# Mutating a nanobody against a bacterial RNA pyrophosphohydrolase

The target is a bacterial RNA pyrophosphohydrolase, an enzyme that trims phosphates from the 5′ end of RNA.

Target sequence: MIDSEGFRPNVGIILANDNGQVLWAKRIGHNAWQFPQGGIHFGETPEQALYRELREEVGLLPEHVQIIAQTKGWLRYRLPHRYIRPDSDPVCIGQKQKWFLLKLTASTRHIQLNLSDPPEFDEWQWVSYWYPLGQVVNFKRDVYRKAMMELCMLLPQQQTFEKSSL

Starting nanobody (VHH) sequence: EVQLVESGGGLVQPGGSLTLSCAASGSSLRIRDAAWYRQAPGKKRELVAEISAGGSTGYMDSVKGRFTISRDNAKNSVYLQMNSLRAEDTAVYYCAARLDHEIPGILSHWGQGTLVTVSS

Predicted starting complex, target first:
């Protein structure tokens, strides 16, 4: 549902492994990589939407992950003007997102991109925590930066980062 | 250019049923996410039902238990089954969808609408 300011509510997912790497996925039919994300349905809480998107896009169930943290407020991005349909009612001008940091607590064999038809992603990889910020499409970069800055202190393997600085 | 084409609207008595259909034509692009909106005379367009690529659904409160959104990926189509229709359901119904390669979470395509009239 689009809010009174023109933003569609959405969740973003940062899924980390024990080494502090995060899941980075490629949209099917594109050379465009992103964190998993999806809209919040009518009557869903952000957490309900999180688990639904996790299952639909990544094939993971609630028992396969642990919620470590979420962002405290909404982070907004505006669509490029070419994607705005001014003749629609309501007009969608962007998305507002809540971001979750999850830890994978199950084997990576549970990650399955083909459970939805059509699937959203066709590849995934583990990347360093900050790698996505340099790769994400420009109009999402500010939201990625804010979410990742808010959540970075809770990332598993904080000890590994401190060791590398010595 | 891709067009969403709605069909199945018409005149129906209170308590009756209609099935609305929405098909993407003029392209091989698949429907990823979709929704039905409606607009009654003199009112703002409102979301009625939505369906994700994975088949998860959401409904506005006034239609829960009466309306069912569904999809048929083989036909590249979305449906709205409307049961127990009431005079307040009278509106133009619009299909909206996100297709392949479009920004996730944004419904970029809209149909022209199909009129549903609930009247005795």

The site on the target includes an acidic region (Glu56, Asp117, Glu120) with Pro118 in its midst, a hydrophobic patch (Leu79, Tyr83, Phe139), and the basic residues Arg8 and Arg27. The binder meets it with its three variable loops, CDR1 to CDR3, and part of its framework. Numbering is sequential along each chain and follows no antibody scheme.

All structures and outcomes here are predicted by a model, and no binding has been measured. Each candidate is built on the running best, initially the starting design, and compared with it.

## Histidine in place of Glu50, glutamate in place of Ser108

This candidate is far less likely to bind, by the model. In the starting design, binder Glu50 in CDR2 lies against target His41 and hydrogen-bonds to the backbone of Phe42, while binder Ser108 in CDR3 only grazes target Arg85. The mutant cannot be placed reliably on the target. Loss of the hydrogen bond is a plausible cause, but the new charge at position 108 may also contribute.

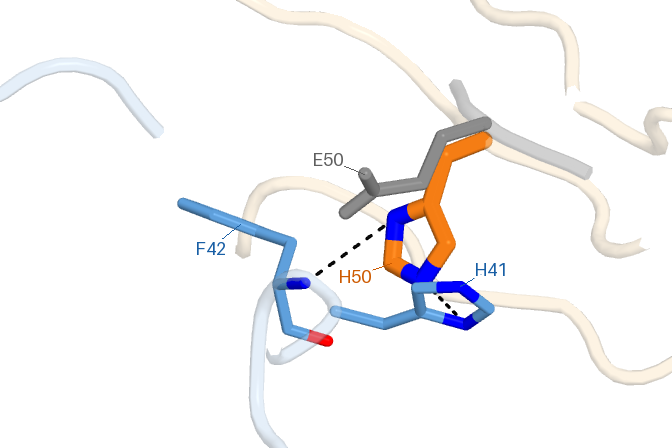
Histidine in place of binder Glu50 near target His41 and Phe42, with the old side chain gray, the new one orange and target residues blue. These views use one predicted model apiece and draw its polar contacts as dashes; the description keeps to bonds found in a majority of the models.

## Asparagine in place of Ile103

Predicted binding is reduced. Binder Ile103, in CDR3, rests against target Leu79, Tyr83 and Phe139, whereas asparagine makes only glancing contact with Arg27, Tyr83 and Phe139. Binder Ile106 also loses contact with target Gln95. Asparagine is close to isoleucine in size, but its amide needs hydrogen-bond partners, which this hydrophobic patch probably supplies poorly.

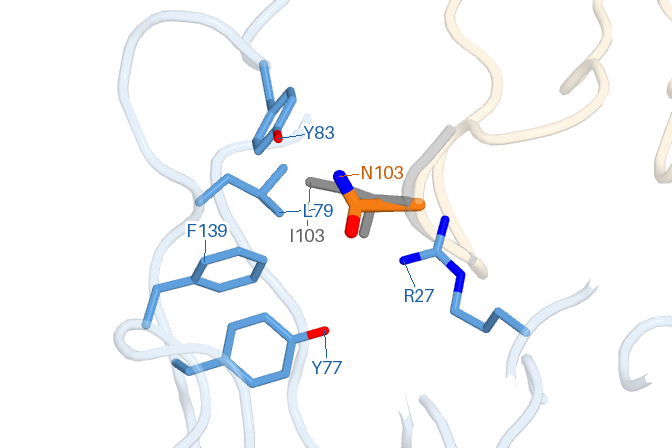
Asparagine in place of binder Ile103, with target Arg27, Leu79, Tyr83 and Phe139.

## Phenylalanine in place of Ile106, leucine in place of Ser108

Predicted binding is essentially unchanged, and neither CDR3 mutation is kept. Binder Ile106 touches target Leu79 and Gln95; the larger phenylalanine also reaches Arg8, Tyr77, Cys92 and Gly94. Leucine at 108, like serine, only skims the target.

Elsewhere, binder Arg32 gains a salt bridge to target Glu120, but binder Met60 and Ile103 lose contact with target Phe42 and Tyr83, respectively. Gains and losses may cancel, so a side chain that touches more need not make a better design.

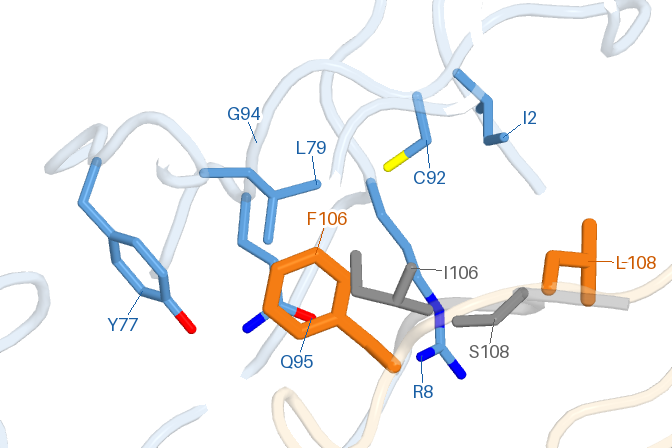
Phenylalanine in place of binder Ile106 and leucine in place of Ser108, with target Ile2, Arg8, Tyr77, Leu79 and Gln95.

## Isoleucine in place of Asp100

The modelled interface improves, and this candidate becomes the running best. Binder Asp100, in CDR3, has no lasting contact with the target, whereas isoleucine settles against target Pro118. Binder Arg32 shifts its hydrogen bond from the backbone of target Pro119 to that of Pro118 and forms a salt bridge with Glu120. Binder Arg98 no longer sits close to the like charge of target Arg27, although binder Trp110 loses contact with target Ser88.

A likely explanation is that a nonpolar side chain suits the proline ring, and that removing a negative charge helps beside an acidic surface.

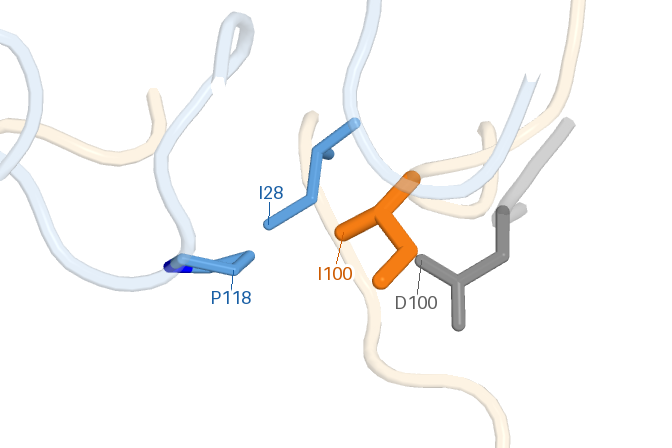
Isoleucine in place of binder Asp100, with target Ile28 and Pro118.

## Serine in place of Ala53, phenylalanine in place of Leu99

This candidate performs about as well as the running best in silico and is not kept. At binder position 53 in CDR2, serine and alanine both brush target Glu56 and the stretch from Ser116 to Pro118. At position 99 in CDR3, neither leucine nor phenylalanine engages the target consistently. The unchanged contacts fit the outcome.

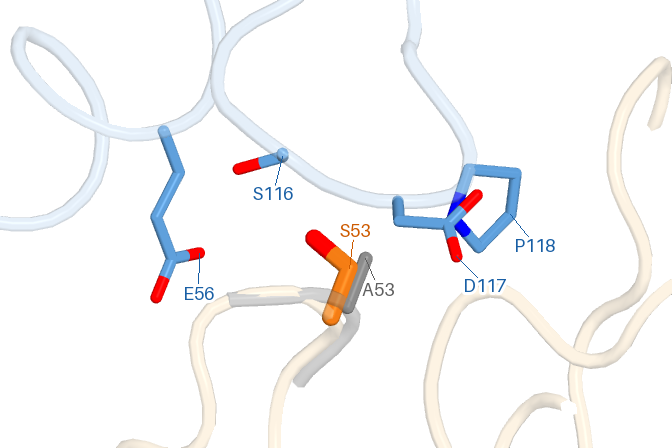
Serine in place of binder Ala53, with target Glu56, Ser116, Asp117 and Pro118.

## Leucine in place of Ile106

The modelled interface is about as good as before, so isoleucine stays. Leucine preserves this CDR3 position's contact with target Leu79 and adds one with Cys92. Together with the phenylalanine candidate, this suggests that the position accepts hydrophobic side chains of several shapes.

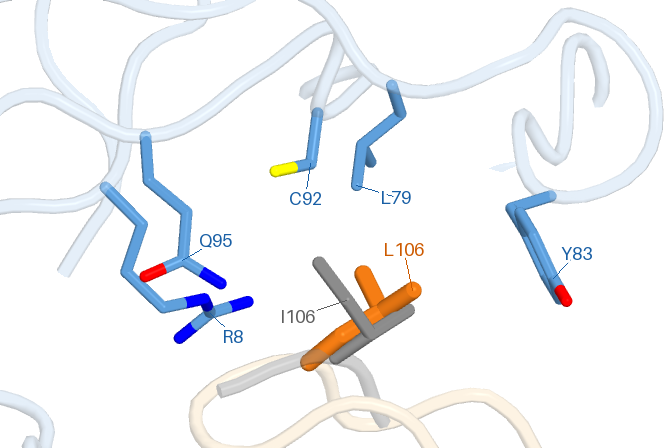
Leucine in place of binder Ile106, with target Leu79, Cys92 and their neighbors.

## Phenylalanine in place of Arg30, lysine in place of Ser52

Predicted binding is sharply reduced, and the model finds no dependable arrangement for the complex. In the running best, binder Arg30 in CDR1 forms a salt bridge with target Asp117 and lies against Pro118. Binder Ser52 in CDR2 hydrogen-bonds to target Glu56.

Phenylalanine cannot make the salt bridge. Lysine complements the charge of Glu56 but may be too long for the space that serine occupies. Either mutation, or both, could be responsible.

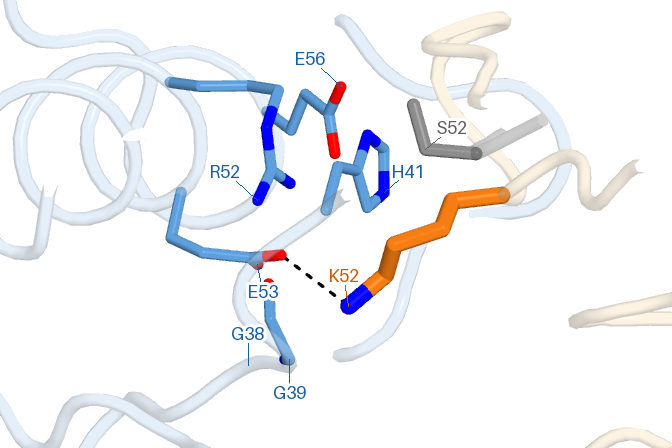
Lysine in place of binder Ser52, with target His41, Arg52, Glu53 and Glu56.

## Valine in place of Ile31, threonine in place of Ser52

By the model, this candidate is about as likely to bind as the running best, which stands. Valine at binder position 31 in CDR1 grazes target Pro118, as isoleucine does. Threonine at 52 retains a hydroxyl group and the hydrogen bond to target Glu56, which probably explains why it is tolerated. Added contacts elsewhere, including a hydrogen bond from binder Ser56 to target Glu56, bring no clear benefit.

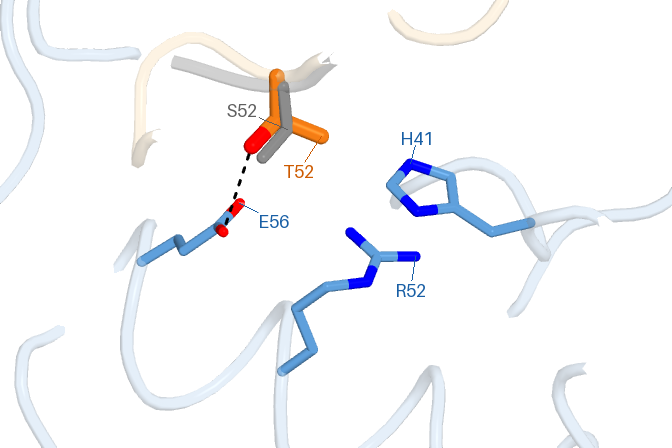
Threonine in place of binder Ser52, with target His41, Arg52 and Glu56.

## Alanine in place of Ile31, histidine in place of Pro104

The pair is predicted to destabilize the complex severely. Binder Ile31 has only slight contact with target Pro118, while binder Pro104 in CDR3 sits against target Arg27 and makes a backbone hydrogen bond to Gln95. The mutant's placement is too uncertain to show new contacts. Alanine might weaken the support beneath CDR1, or histidine might disturb CDR3, but the two effects cannot be separated.

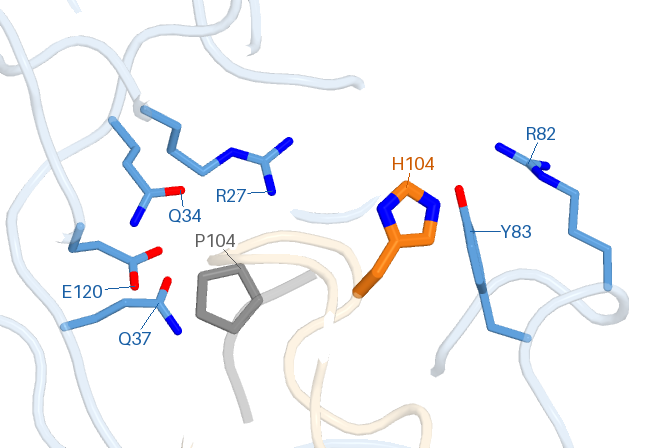
Histidine in place of binder Pro104, with the variant laid onto the earlier design's pose near target Arg27, Gln34, Tyr83 and Glu120.

## Histidine in place of Ser56, tyrosine in place of Pro104

This candidate outperforms the running best in silico, and both mutations are carried forward. In CDR2, histidine keeps the contact that binder Ser56 makes with target Arg52, reaches Glu44 and hydrogen-bonds to His41. In CDR3, tyrosine exchanges proline's contacts with target Arg27 and Gln95 for Ala32, Val137 and Phe139, a nonpolar surface suited to an aromatic ring.

Other contacts shift too. Binder Arg32 gains a salt bridge to target Glu57, binder Arg98 loses its bridge to target Glu120, and binder Ile103 leaves target Tyr83. Neither mutation can take sole credit, but proline is evidently dispensable at 104.

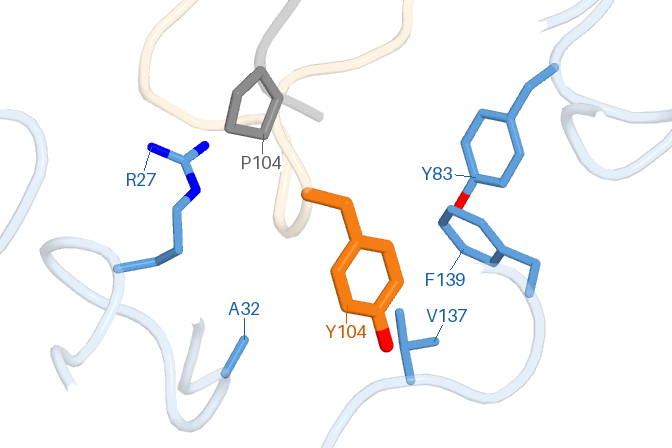
Tyrosine in place of binder Pro104, with the old binder laid onto the new pose near target Arg27, Ala32, Val137 and Phe139.

## Aspartate in place of Glu102, leucine in place of Ser108

Predicted binding is improved, and both CDR3 mutations join the running best. Binder residue 102 hydrogen-bonds to target Arg27 through its backbone, and the shorter side chain leaves this intact. At 108, serine's backbone hydrogen bond to target Arg85 gives way to a nonpolar contact between leucine and target Ile2. Binder Arg98 regains its salt bridge with target Glu120, while binder Arg32 loses the one with target Glu57.

The Ile2 contact may help, but leucine at 108 also appeared in an earlier candidate with no net gain. Its value may depend on the surrounding loop, or the aspartate may supply the benefit.

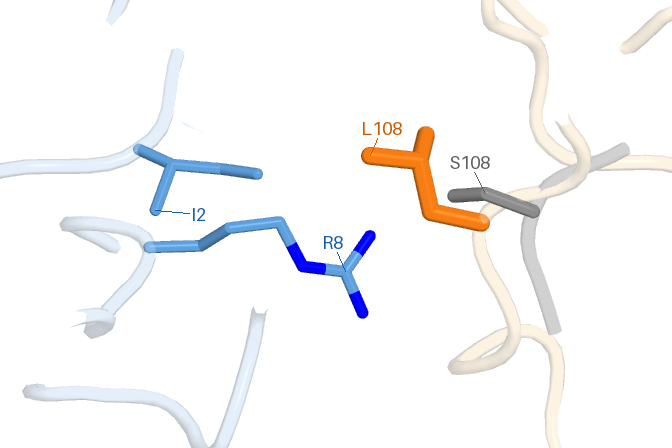
Leucine in place of binder Ser108, with target Ile2 and Arg8.

## Asparagine in place of Arg30, valine in place of Leu107

The modelled interface deteriorates. Asparagine at binder position 30 still touches target Pro118 but loses arginine's salt bridge with Asp117. In CDR3, binder Leu107 spans target Tyr83 and Arg85, whereas the shorter valine reaches only Tyr83. The backbone hydrogen bond from binder Ile106 to target Arg8 also disappears. Lost charge and lost reach are both plausible causes.

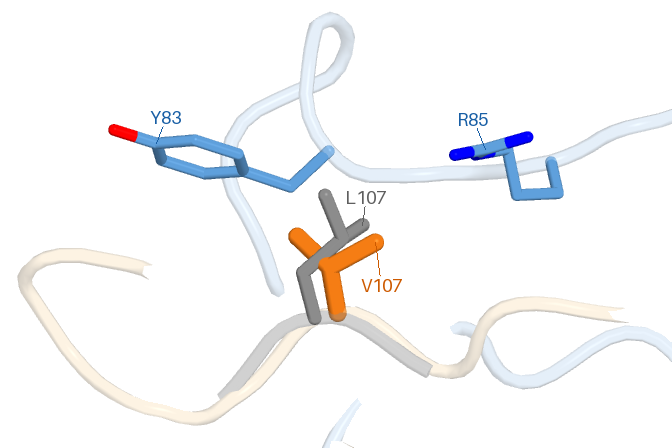
Valine in place of binder Leu107, with target Tyr83 and Arg85.

## Methionine in place of Arg32, phenylalanine in place of Ile100

This candidate underperforms by a wide margin in silico and yields no trustworthy complex. In the running best, binder Arg32 in CDR1 hydrogen-bonds to target Ser116 and the backbone of Pro118, and pairs with the charge of Glu120. Binder Ile100 fits among target Ile28, Pro118 and Glu120, with a backbone hydrogen bond to Arg27.

Methionine has neither arginine's charge nor its hydrogen-bond donors, and phenylalanine may crowd the same region. Their separate contributions are unknown.

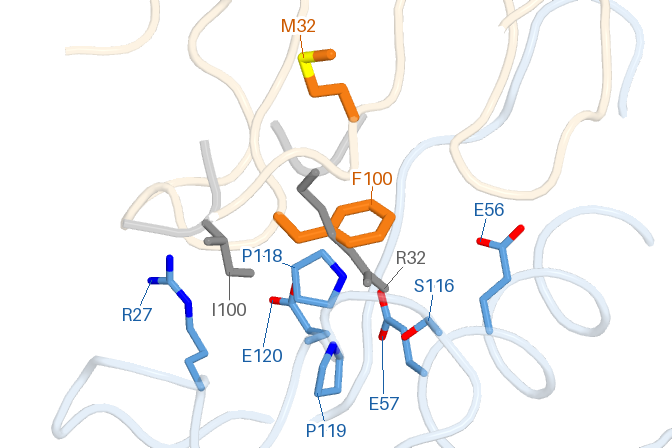
Methionine in place of binder Arg32 and phenylalanine in place of Ile100, with target Arg27, Ser116, Pro118 and Glu120.

## Tyrosine in place of Leu107

This mutation is predicted to destabilize the complex. Tyrosine gives up leucine's contacts with target Tyr83 and Arg85 and lies against Arg8 instead. Binder Tyr104 picks up target Leu79 and Pro80, but the acidic region loses contacts: binder Arg32 parts from target Ser116, binder Gly54 from target Glu56, and binder Ile100 from target Glu120. The larger ring seems to shift the fit well beyond its own position.

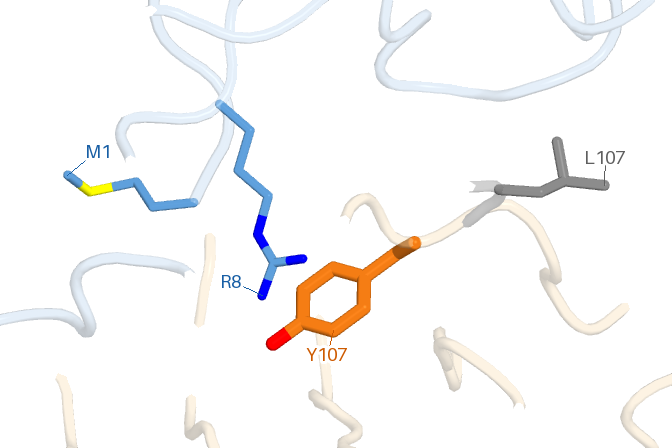
Tyrosine in place of binder Leu107, with the old binder laid onto the new pose near target Met1 and Arg8.

## Aspartate in place of Ala53

By the model, this candidate is much less likely to bind. Binder Ala53 makes only faint contact with target Glu56, Ser116 and Asp117, yet with aspartate there the model cannot settle on a complex. Serine was tolerated, so the likely problem is a carboxylate placed near two target carboxylates, perhaps worsened by its extra bulk. Even a position with little contact can restrict the choice of side chain.

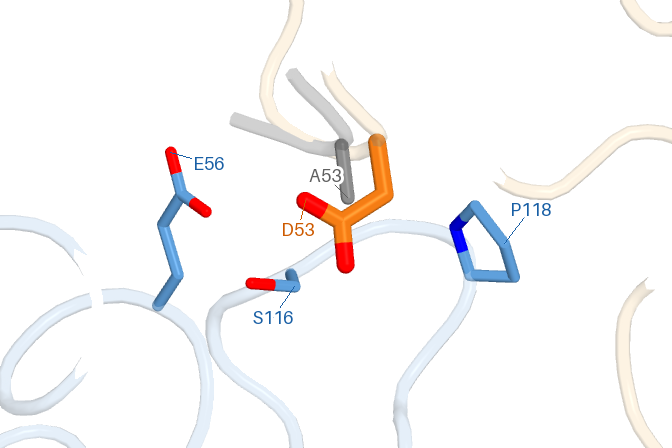
Aspartate in place of binder Ala53, with target Glu56, Ser116 and Pro118.

## The resulting design and what the target favors

The best design overall has this sequence: EVQLVESGGGLVQPGGSLTLSCAASGSSLRIRDAAWYRQAPGKKRELVAEISAGGHTGYMDSVKGRFTISRDNAKNSVYLQMNSLRAEDTAVYYCAARLIHDIYGILLHWGQGTLVTVSS

It carries histidine in place of Ser56, isoleucine in place of Asp100, aspartate in place of Glu102, tyrosine in place of Pro104 and leucine in place of Ser108. Its predicted binding is greatly improved over the start, and the model is confident of its interface.

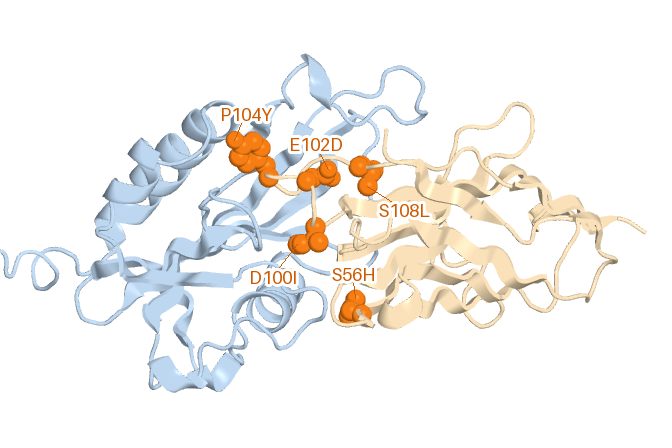
The whole final complex, with the target pale blue, the binder pale orange and the side chains that differ from the start as orange spheres.

Against the target's acidic region, the predictions favor arginines at binder positions 30 and 32, paired with target Asp117 and Glu120. They also favor a small hydroxyl-bearing residue at binder position 52 and a small neutral one at 53. Isoleucine at 100, against target Pro118, is the only retained mutation whose predicted benefit is shown in isolation.

On the nonpolar surfaces, they favor a largely hydrophobic CDR3. In the final model, binder Ile106 covers target Leu79, Tyr83 and Phe139, while binder Ile103 meets target His30 and Ala32. Binder Tyr104, Leu107 and Leu108 extend the contact to target Val137, Arg85 and Ile2, respectively. Near target His41, the favored design has polar binder residues, Glu50 and His56, both making hydrogen bonds.

The predictions argue against aspartate at binder positions 53 and 100, asparagine at 103 and tyrosine at 107. Less certainly, because the evidence comes from paired mutations, they also discourage replacing Arg30, Arg32 or Glu50, shortening Leu107, or putting much larger side chains at 52 and 100.